The surface this antibody Fv covers belongs to a bacterial GIY-YIG domain-containing protein and is assembled from helices, strands and the loops between them. It carries many lysines and arginines, interspersed with aromatic and small polar side chains.

Target sequence: MPNNERATAENLHHVYILKCSDGKSYTGCTNNLSNRLARHRKGQVHFTKSRLPVELITYITFNDKYKAYQFEKYLKSGSGRAFMNKRLI

Starting design: VH: EVQLVESGGGLVQPGGSLRLSCAASGFTLDYYTMHWVRQATGKGLEWVSGIDTTGATDYPDSVKGRFTISRENAKNSLYLQMNSLRAGDTAVYYCARFESFPEDDGYEYDVWGQGTTVTVSS VL: DIQMTQSPSTLSASVGDRVTITCRASQSIDDELAWYQQKPGKAPKLLIYKASTLQSGVPSRFSGSGSGTEFTLTISSLQPDDFATYYCKQYYSDITFGQGTKVEIK

In silico complex, binder last:
């Protein structure tokens, strides 16, 4: 797995879902999931800092940033939230 | 075709209250993160509230406990209830859509209203 | 809060000039910086996000650079439409804006 793990980390985009302390989710998209999760856990992210601790429920990885962006927008839509609640969290 | 229109601004005395409204058209407001951003005359911009797609809200310390953001899906509208107003709250208040961008995970304001003016004066 | 400090506060320039505006963050914000343009009586308009990525429809004479604590916005050849106030904004933590840089006709 050596070339794919090293070469593609910056080109991969992750749509991720957190469970927050208020029982609600947070959906985001990033090309650096470990850094973004660390910022959430440190209270450095706007909409999650008052809702700590957070737990990563799942993430979906895309090699196309526009597909990742479209999927994040879908999960934030009415039908996407229904899908997320039924199938992903 | 995407549009935000603010209303409800006016003149109010210190200690008073106002409720601002922001009507959205061309998109379903409930599916987006929405913010209020204000600007005092001749001054810079200041974020004052946000509500995300799950309904979670946040505020800076300068307004926490005094301002409340909410939305009403049936009217496709965003609100800002402002209580215990001070002279320092005098500003133009914008509602804005806070959206993710495909380039490098940016989150920025892609749609703004034209603003509504709040004046707090005795 | 992360404080954003712009310089200069006001800049006088002529059409055709190269204009550079600086924004400094009180702590590292990686590349989580945007530039907005605002004309009198109008809402702000996004120019650049993630420090250097041009928003769609923004003229190529605008460019951004920097990371960490120091960032610049450059207008390579100032046009009449560019006389405005420019703000930097960070979203590494809470949202904060710089105090603005007004670009005026010399």
């Amino acid at each position: 797995m050596p070339n794919n793990e090293r070469a593609t980390a910056e080109n991969l985009h992750h749509v991720y879902i957190l469970k927050c302390s208020d029982g609600k989710s947070y959906t985001g998209c990033t090309n650096n999931l470990s850094n973004r999760l660390a910022r959430h856990r440190k209270g450095q992210v706007h909409f999650t800092k008052s809702r700590l601790p957070v737990e990563l429920i799942t993430y979906i990885t895309f090699n196309d940033k526009y597909k990742a962006y479209q999927f994040e927008k879908y999960l934030k839509s009415g039908s996407g939230r229904a899908f997320m609640n039924k199938r992903l969290i | 075709e995407v549009q935000l229109v603010e209303s409800g601004g006016g003149l109010v005395q210190p200690g008073g209250s106002l409720r601002l409204s922001c009507a959205a058209s061309g998109f379903t407001l409930d599916y987006y993160t929405m913010h209020w951003v204000r600007q005092a005359t001749g001054k810079g911009l200041e974020w004052v509230s946000g509500i995300d797609t799950t309904g979670a809200t946040d505020y800076p310390d300068s307004v926490k406990g005094r301002f409340t953001i909410s939305r009403e899906n049936a009217k496709n509208s965003l609100y800002l209830q402002m209580n215990s107003l001070r002279a320092g709250d005098t500003a133009v208040y914008y509602c804005a859509r806070f959206e993710s961008f495909p380039e490098d995970d940016g989150y920025e304001y892609d749609v703004w209203g034209q603003g509504t003016t709040v004046t707090v004066s005795s | 809060d992360i404080q954003m400090t712009q310089s200069p506060s006001t800049l006088s320039a002529s059409v055709g000039d190269r204009v550079t505006i600086t924004c400094r963050a009180s702590q590292s914000i990686d590349d989580e910086l945007a530039w907005y343009q605002q004309k009198p009586g109008k809402a702000p308009k996004l120019l650049i996000y993630k420090a250097s990525t041009l928003q769609s429809g923004v003229p190529s004479r605008f460019s951004g650079s920097g990371s960490g604590t120091e960032f610049t916005l450059t207008i390579s050849s100032l046009q009449p439409d560019d006389f405005a106030t420019y703000y930097c904004k960070q979203y590494y933590s809470d949202i904060t804006f710089g105090q603005g840089t007004k670009v005026e006709i010399k």

Residues are numbered sequentially along each chain, not by an antibody scheme, and binder residues are labelled VH or VL. Every structure and every effect on binding described here is predicted by computation, not measured.

In the starting design, CDR-H1 lies against target S77, G78 and R81, while CDR-H2 meets target K24, F47, R51 and K76. CDR-H3 reaches from the target helix bearing K65, Y66, Y69 and E72 across to target C29 and T30. VL touches target R39, H46 and K49. Each design is made from the running best and compared with it, beginning with this starting design.

As long as VH D30N + VH D52N is included, the binder is predicted to underperform the running best. VH D30 forms a salt bridge and a backbone hydrogen bond with target R81, while VH D52 pairs with target R51 and rests against target F47. Asparagine keeps roughly the shape of aspartate but drops its charge, so weaker attraction to the two arginines is a reasonable inference. The variant cannot be placed reliably on the target, however, and the loss cannot be assigned to either change alone.

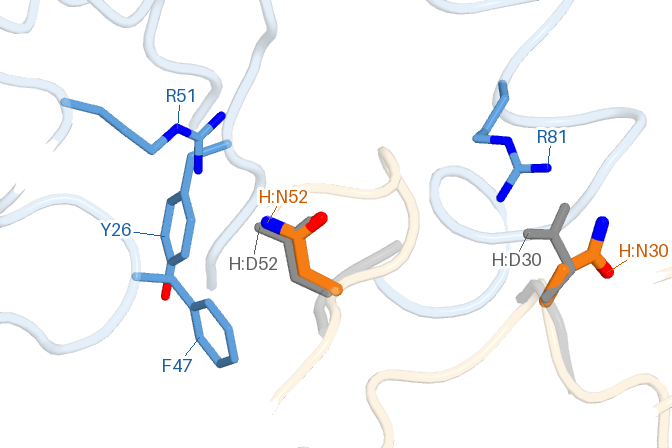
VH D30N + VH D52N, laid onto the earlier design's pose, with old side chains in gray, new ones in orange, and target Y26, F47, R51 and R81 in blue. The close-ups each come from a single predicted structure, whose polar contacts are dashed; the text goes by what most predictions agree on, which may be fewer bonds.

In the event of VL S93Y, affinity for the target is expected to decrease. The serine, in CDR-L3, only grazes target R39, Q44 and H46. A tyrosine ring may be too bulky for this spot, although the variant yields no dependable structure in which to check that idea.

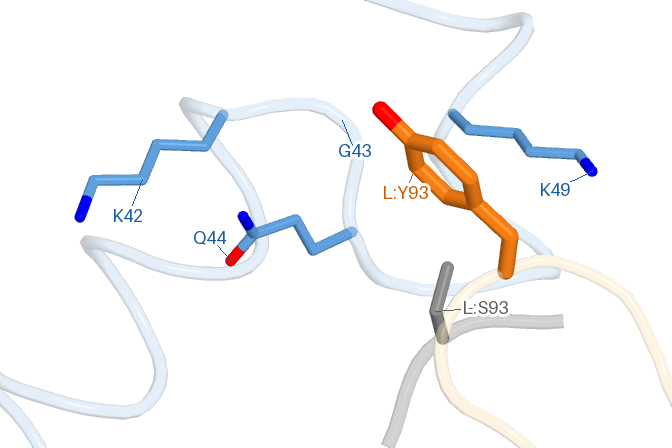
VL S93Y beside target K42, G43, Q44 and K49.

For VH G55W, the predicted standing is about level with the running best. This CDR-H2 glycine brushes target K24, and the tryptophan finds no lasting partner. Elsewhere, hydrogen bonds appear from VH E99 to target Y69 and from VH D105 to target Y16, while VH P102 loses touch with target Y66. A large side chain that does not engage the target seems to offer little, and the change is not kept.

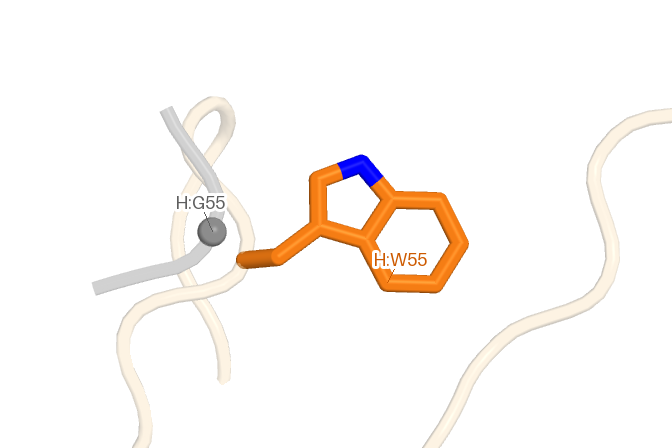
VH G55W, with no target residue near enough to be drawn.

Against the target, the VL Y92K variant is predicted to perform worse than the running best. The CDR-L3 tyrosine lies against target R39 and also makes a backbone hydrogen bond to it. Lysine gives up the ring and would bring a positive charge near that arginine. Either could be costly, but the new contacts remain uncertain.

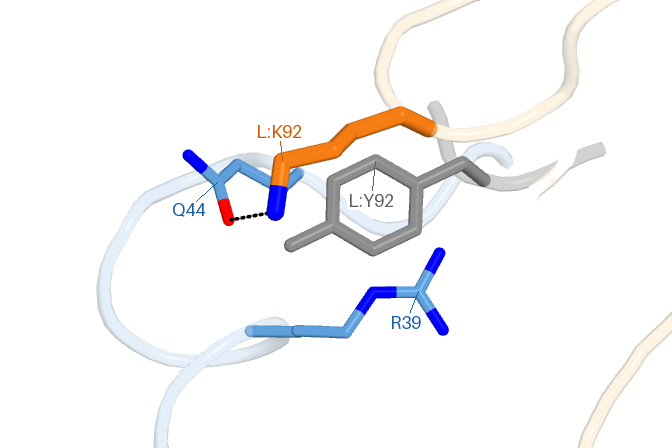
VL Y92K beside target R39 and Q44.

Per the model, VH D30W probably lowers affinity for the target. Here the CDR-H1 aspartate that pairs with target R81 is replaced on its own. Tryptophan can stack on arginine but cannot form a salt bridge, and no trustworthy bound arrangement emerges. Lost charge, added bulk or both may be responsible.

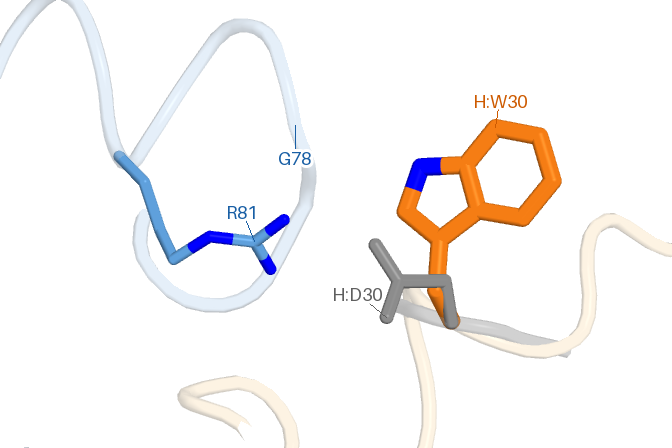
VH D30W beside target G78 and R81.

VH G50S, when placed in the running best, shifts predicted binding unfavorably. The CDR-H2 glycine makes only marginal contact with target F47, a ring already surrounded by VH T33, H35, D52 and D58. Even a serine may crowd such a recess, though the variant's position on the target is too uncertain to confirm it.

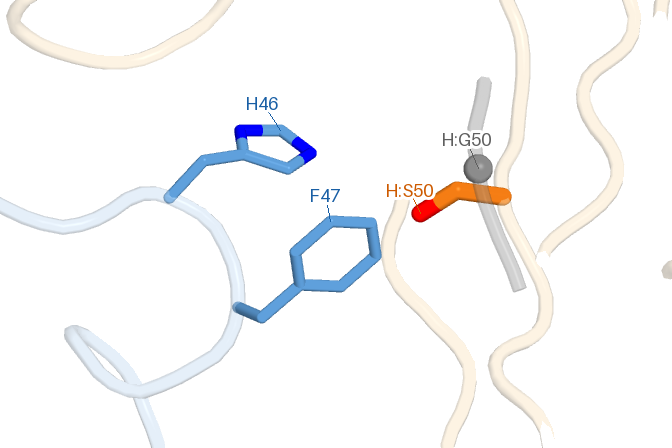
VH G50S beside target H46 and F47.

As long as it carries VH A56G, the binder is expected to fall short of the running best. The alanine's methyl group, in CDR-H2, rests on target R51. Glycine removes that group and allows more backbone motion, which plausibly weakens this corner of the interface. No reliable complex is obtained, and the starting design remains the running best.

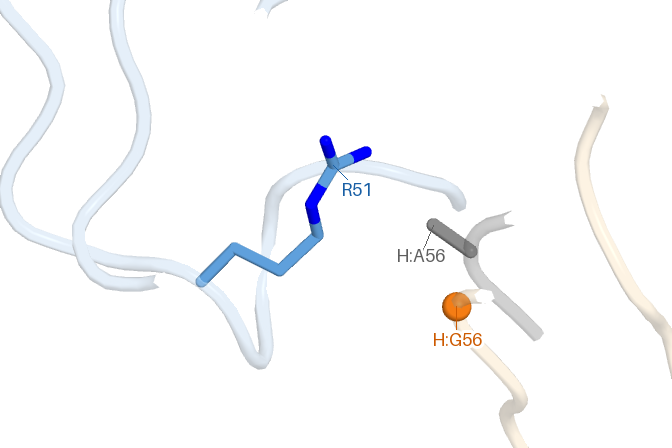
VH A56G beside target R51.

With VH G106T, predicted affinity for the target increases greatly. Neither glycine nor threonine makes a persistent target contact at this CDR-H3 position, so direct contacts do not explain the gain. The differences lie nearby: VH S100 gains a hydrogen bond to target K76, VH D104 gains one to target H13, and VH D105 now bonds backbone to backbone with target C29. Threonine, branched at its beta carbon, permits far fewer backbone shapes than glycine and may hold the loop in one that fits. This design becomes the running best.

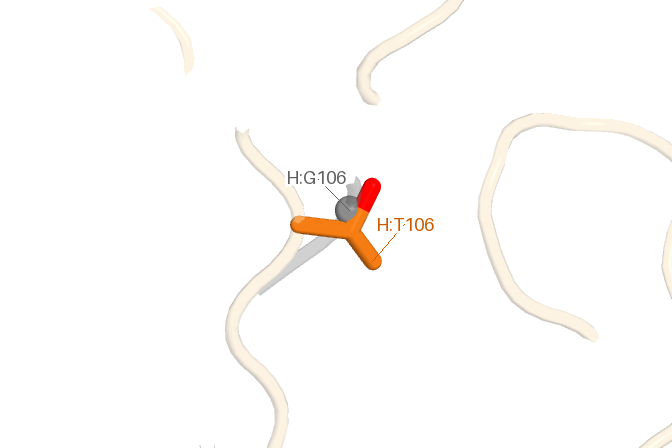
VH G106T, with no target residue within drawing distance.

For VH Y31D, the predicted standing is far above the running best. The CDR-H1 tyrosine leans on target S77 and G78. Aspartate keeps the contact with target S77, accepts a hydrogen bond from the backbone of target G78 and forms a salt bridge with target R81. A small anion appears to suit this combination of backbone amide and arginine better than a ring does, enough to outweigh a lost backbone hydrogen bond between VH S100 and target Y69. The change is carried forward alongside VH G106T.

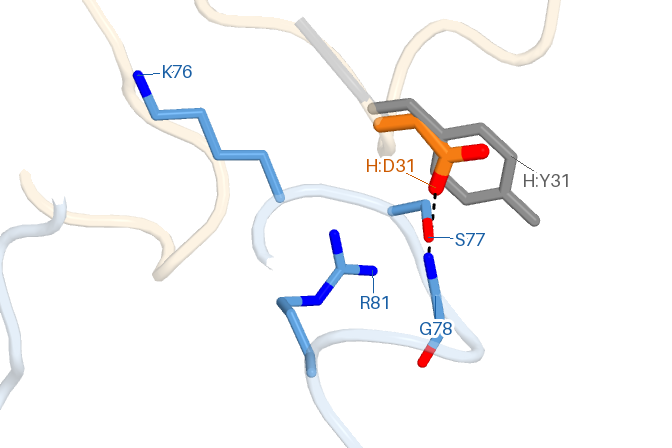
VH Y31D beside target K76, S77, G78 and R81.

Against the target, the VH P102L variant is computed to perform on par with the running best. The CDR-H3 proline sits against target Y66 and Y69. Leucine retains both and reaches target K65, and VH S100 regains its backbone hydrogen bond to target Y69. Either nonpolar side chain seems adequate on these tyrosines, and the extra contacts bring no clear advantage. Proline stays.

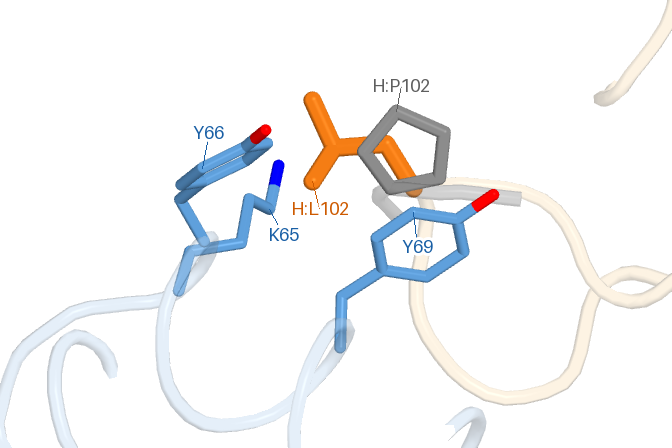
VH P102L beside target K65, Y66 and Y69.

Per the model, VL Y91E probably does little to alter affinity. The CDR-L3 tyrosine touches target H46, whereas glutamate has no stable contact. VH D30 also loses its salt bridge to target R81, and VH D52 its contact with target F47. These interactions appear dispensable in this setting, the salt bridge perhaps because VH D31 now engages the same arginine. The change is not adopted.

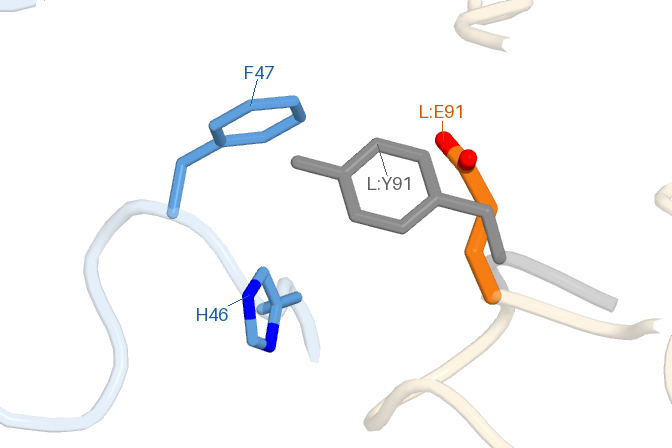
VL Y91E beside target H46 and F47.

VH D52S, when placed in the running best, shifts predicted binding sharply for the worse. Serine keeps neither the aspartate's salt bridge to target R51 nor its contact with target F47, and nearby VH T54 no longer rests on target K24. Since the previous design loses the same contact with target F47 at no evident cost, the missing charge pair is the likelier cause.

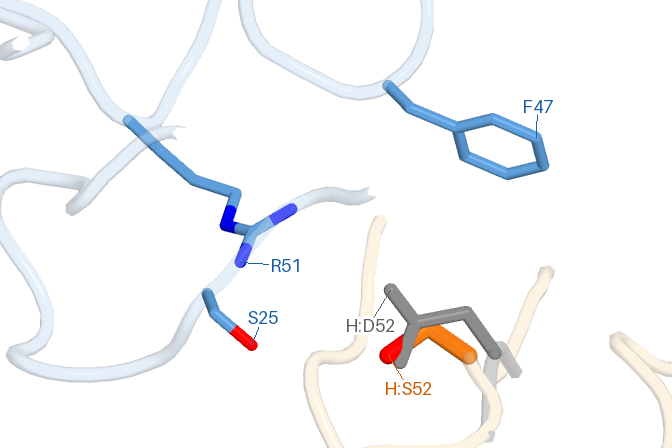
VH D52S beside target S25, F47 and R51.

As long as VH D52K + VL Y91A is included, the binder is predicted to trail the running best by a wide margin. Lysine puts a positive charge where aspartate paired with target R51, and alanine removes the ring that met target H46. No credible bound structure results. The single changes at these two positions make VH D52K the stronger suspect, but this design does not separate the effects.

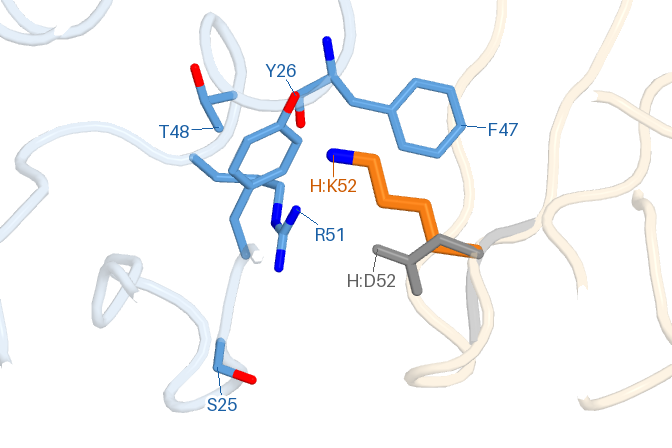
VH D52K, laid onto the earlier design's pose, beside target S25, Y26, F47, T48 and R51.

In the event of VH D105Y, affinity is expected to fall steeply. In the running best, this CDR-H3 aspartate shares a backbone hydrogen bond with target C29, hydrogen-bonds to target T30 and forms a salt bridge with target R36. Tyrosine lies along target C29, T30 and N31 and bonds to target H13, but gives up those original polar links. VH S100 also loses contacts with target Y69, E72 and K76, which suggests that the larger residue disturbs the seating of the loop.

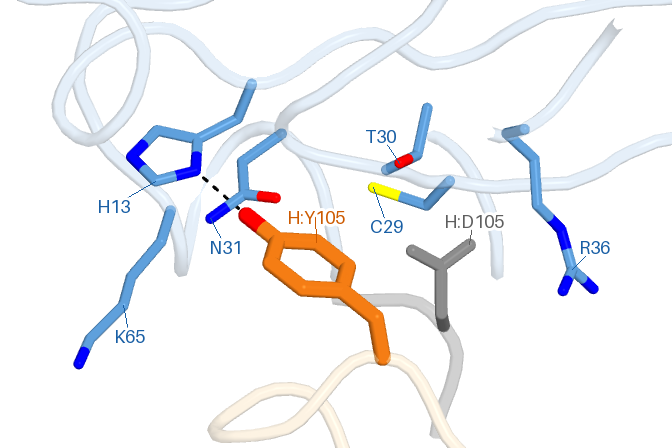
VH D105Y beside target H13, C29, T30, N31, R36 and K65.

For VH A56S + VL Y91R, the predicted standing is above the running best. By this stage VH A56 only skims target D22, K24, F47 and R51. Serine adds a hydroxyl, able both to donate and to accept, and it hydrogen-bonds to target D22 and R51 while resting against the latter. VL R91 gives up the tyrosine's contact with target H46 and finds no steady replacement.

The surrounding interface also adjusts. VH F98 meets target F47 as VH D52 leaves it, and VH Y107 gains a hydrogen bond to target Y26. VH S100 trades its packing against target Y69 and its bond to target E72 for a backbone hydrogen bond to target Y69. The serine offers the more visible explanation, but neither change is tested alone, so the credit belongs to the pair. Both are carried forward.

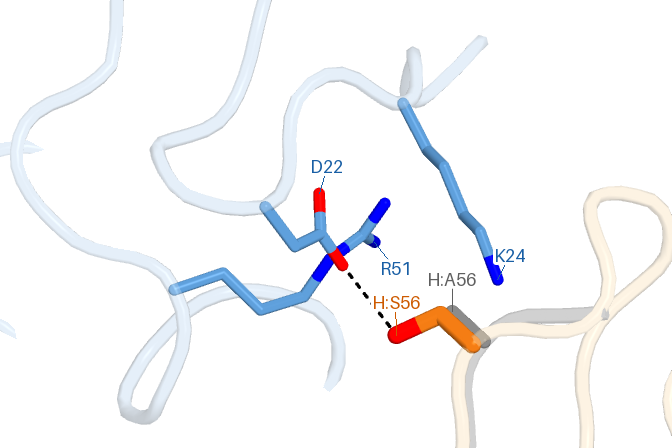
VH A56S beside target D22, K24 and R51.

Against the target, the VH D104Q variant is predicted to perform worse than the running best. The CDR-H3 aspartate nestles among target H13, T30 and N31, with hydrogen bonds to the histidine and to the asparagine's backbone. Glutamine still touches target T30 and N31 but makes neither bond. Longer and uncharged, it probably fits these partners less well, and aspartate is retained.

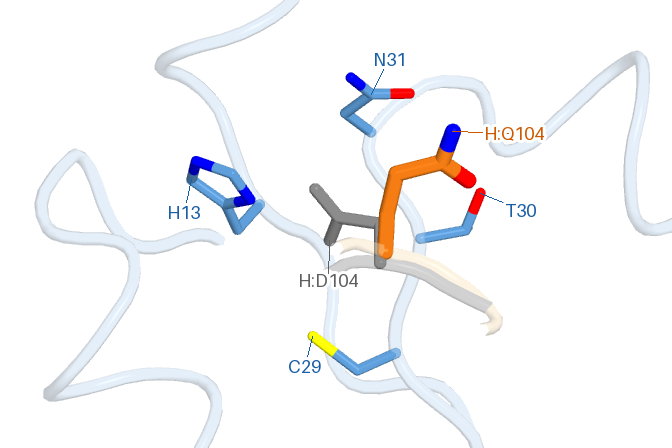
VH D104Q beside target H13, C29, T30 and N31.

The best design overall carries VH Y31D + VH A56S + VH G106T + VL Y91R. It is predicted to bind far better than the starting design, and its interface is modelled with confidence.

Final design: VH: EVQLVESGGGLVQPGGSLRLSCAASGFTLDDYTMHWVRQATGKGLEWVSGIDTTGSTDYPDSVKGRFTISRENAKNSLYLQMNSLRAGDTAVYYCARFESFPEDDTYEYDVWGQGTTVTVSS VL: DIQMTQSPSTLSASVGDRVTITCRASQSIDDELAWYQQKPGKAPKLLIYKASTLQSGVPSRFSGSGSGTEFTLTISSLQPDDFATYYCKQRYSDITFGQGTKVEIK

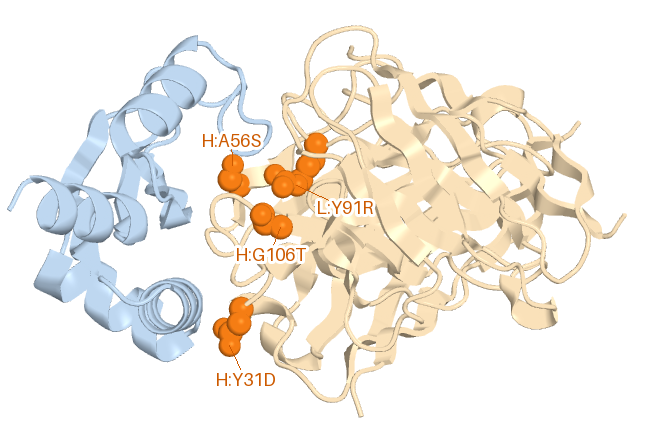
The whole final complex, with the target in pale blue, the binder in pale orange and the side chains that differ from the start as orange spheres.

The predictions favor short acidic side chains placed against this target's arginines and hydrogen-bond donors. The clearest cases are VH D31 at target G78 and R81, VH D52 at target R51, and VH D105 at target C29, T30 and R36. They also favor aspartate at VH 104, beside target H13 and N31, and at VH 30, although that residue's salt bridge seems less important once VH D31 is present.

Around these anchors, the predictions prefer threonine to glycine at VH 106, probably for loop shape, and tyrosine to lysine at VL 92, against target R39. Small residues do best at three positions: glycine at VH 50, serine at VL 93, and serine at VH 56, the last tested only together with arginine at VL 91. VH 55, VH 102 and VL 91 each tolerate a single replacement without predicted gain. The changes to avoid are neutralizing or enlarging the anchoring aspartates, placing lysine next to target R39 or R51, adding bulk at VH 50 or VL 93, and stripping VH 56 down to glycine.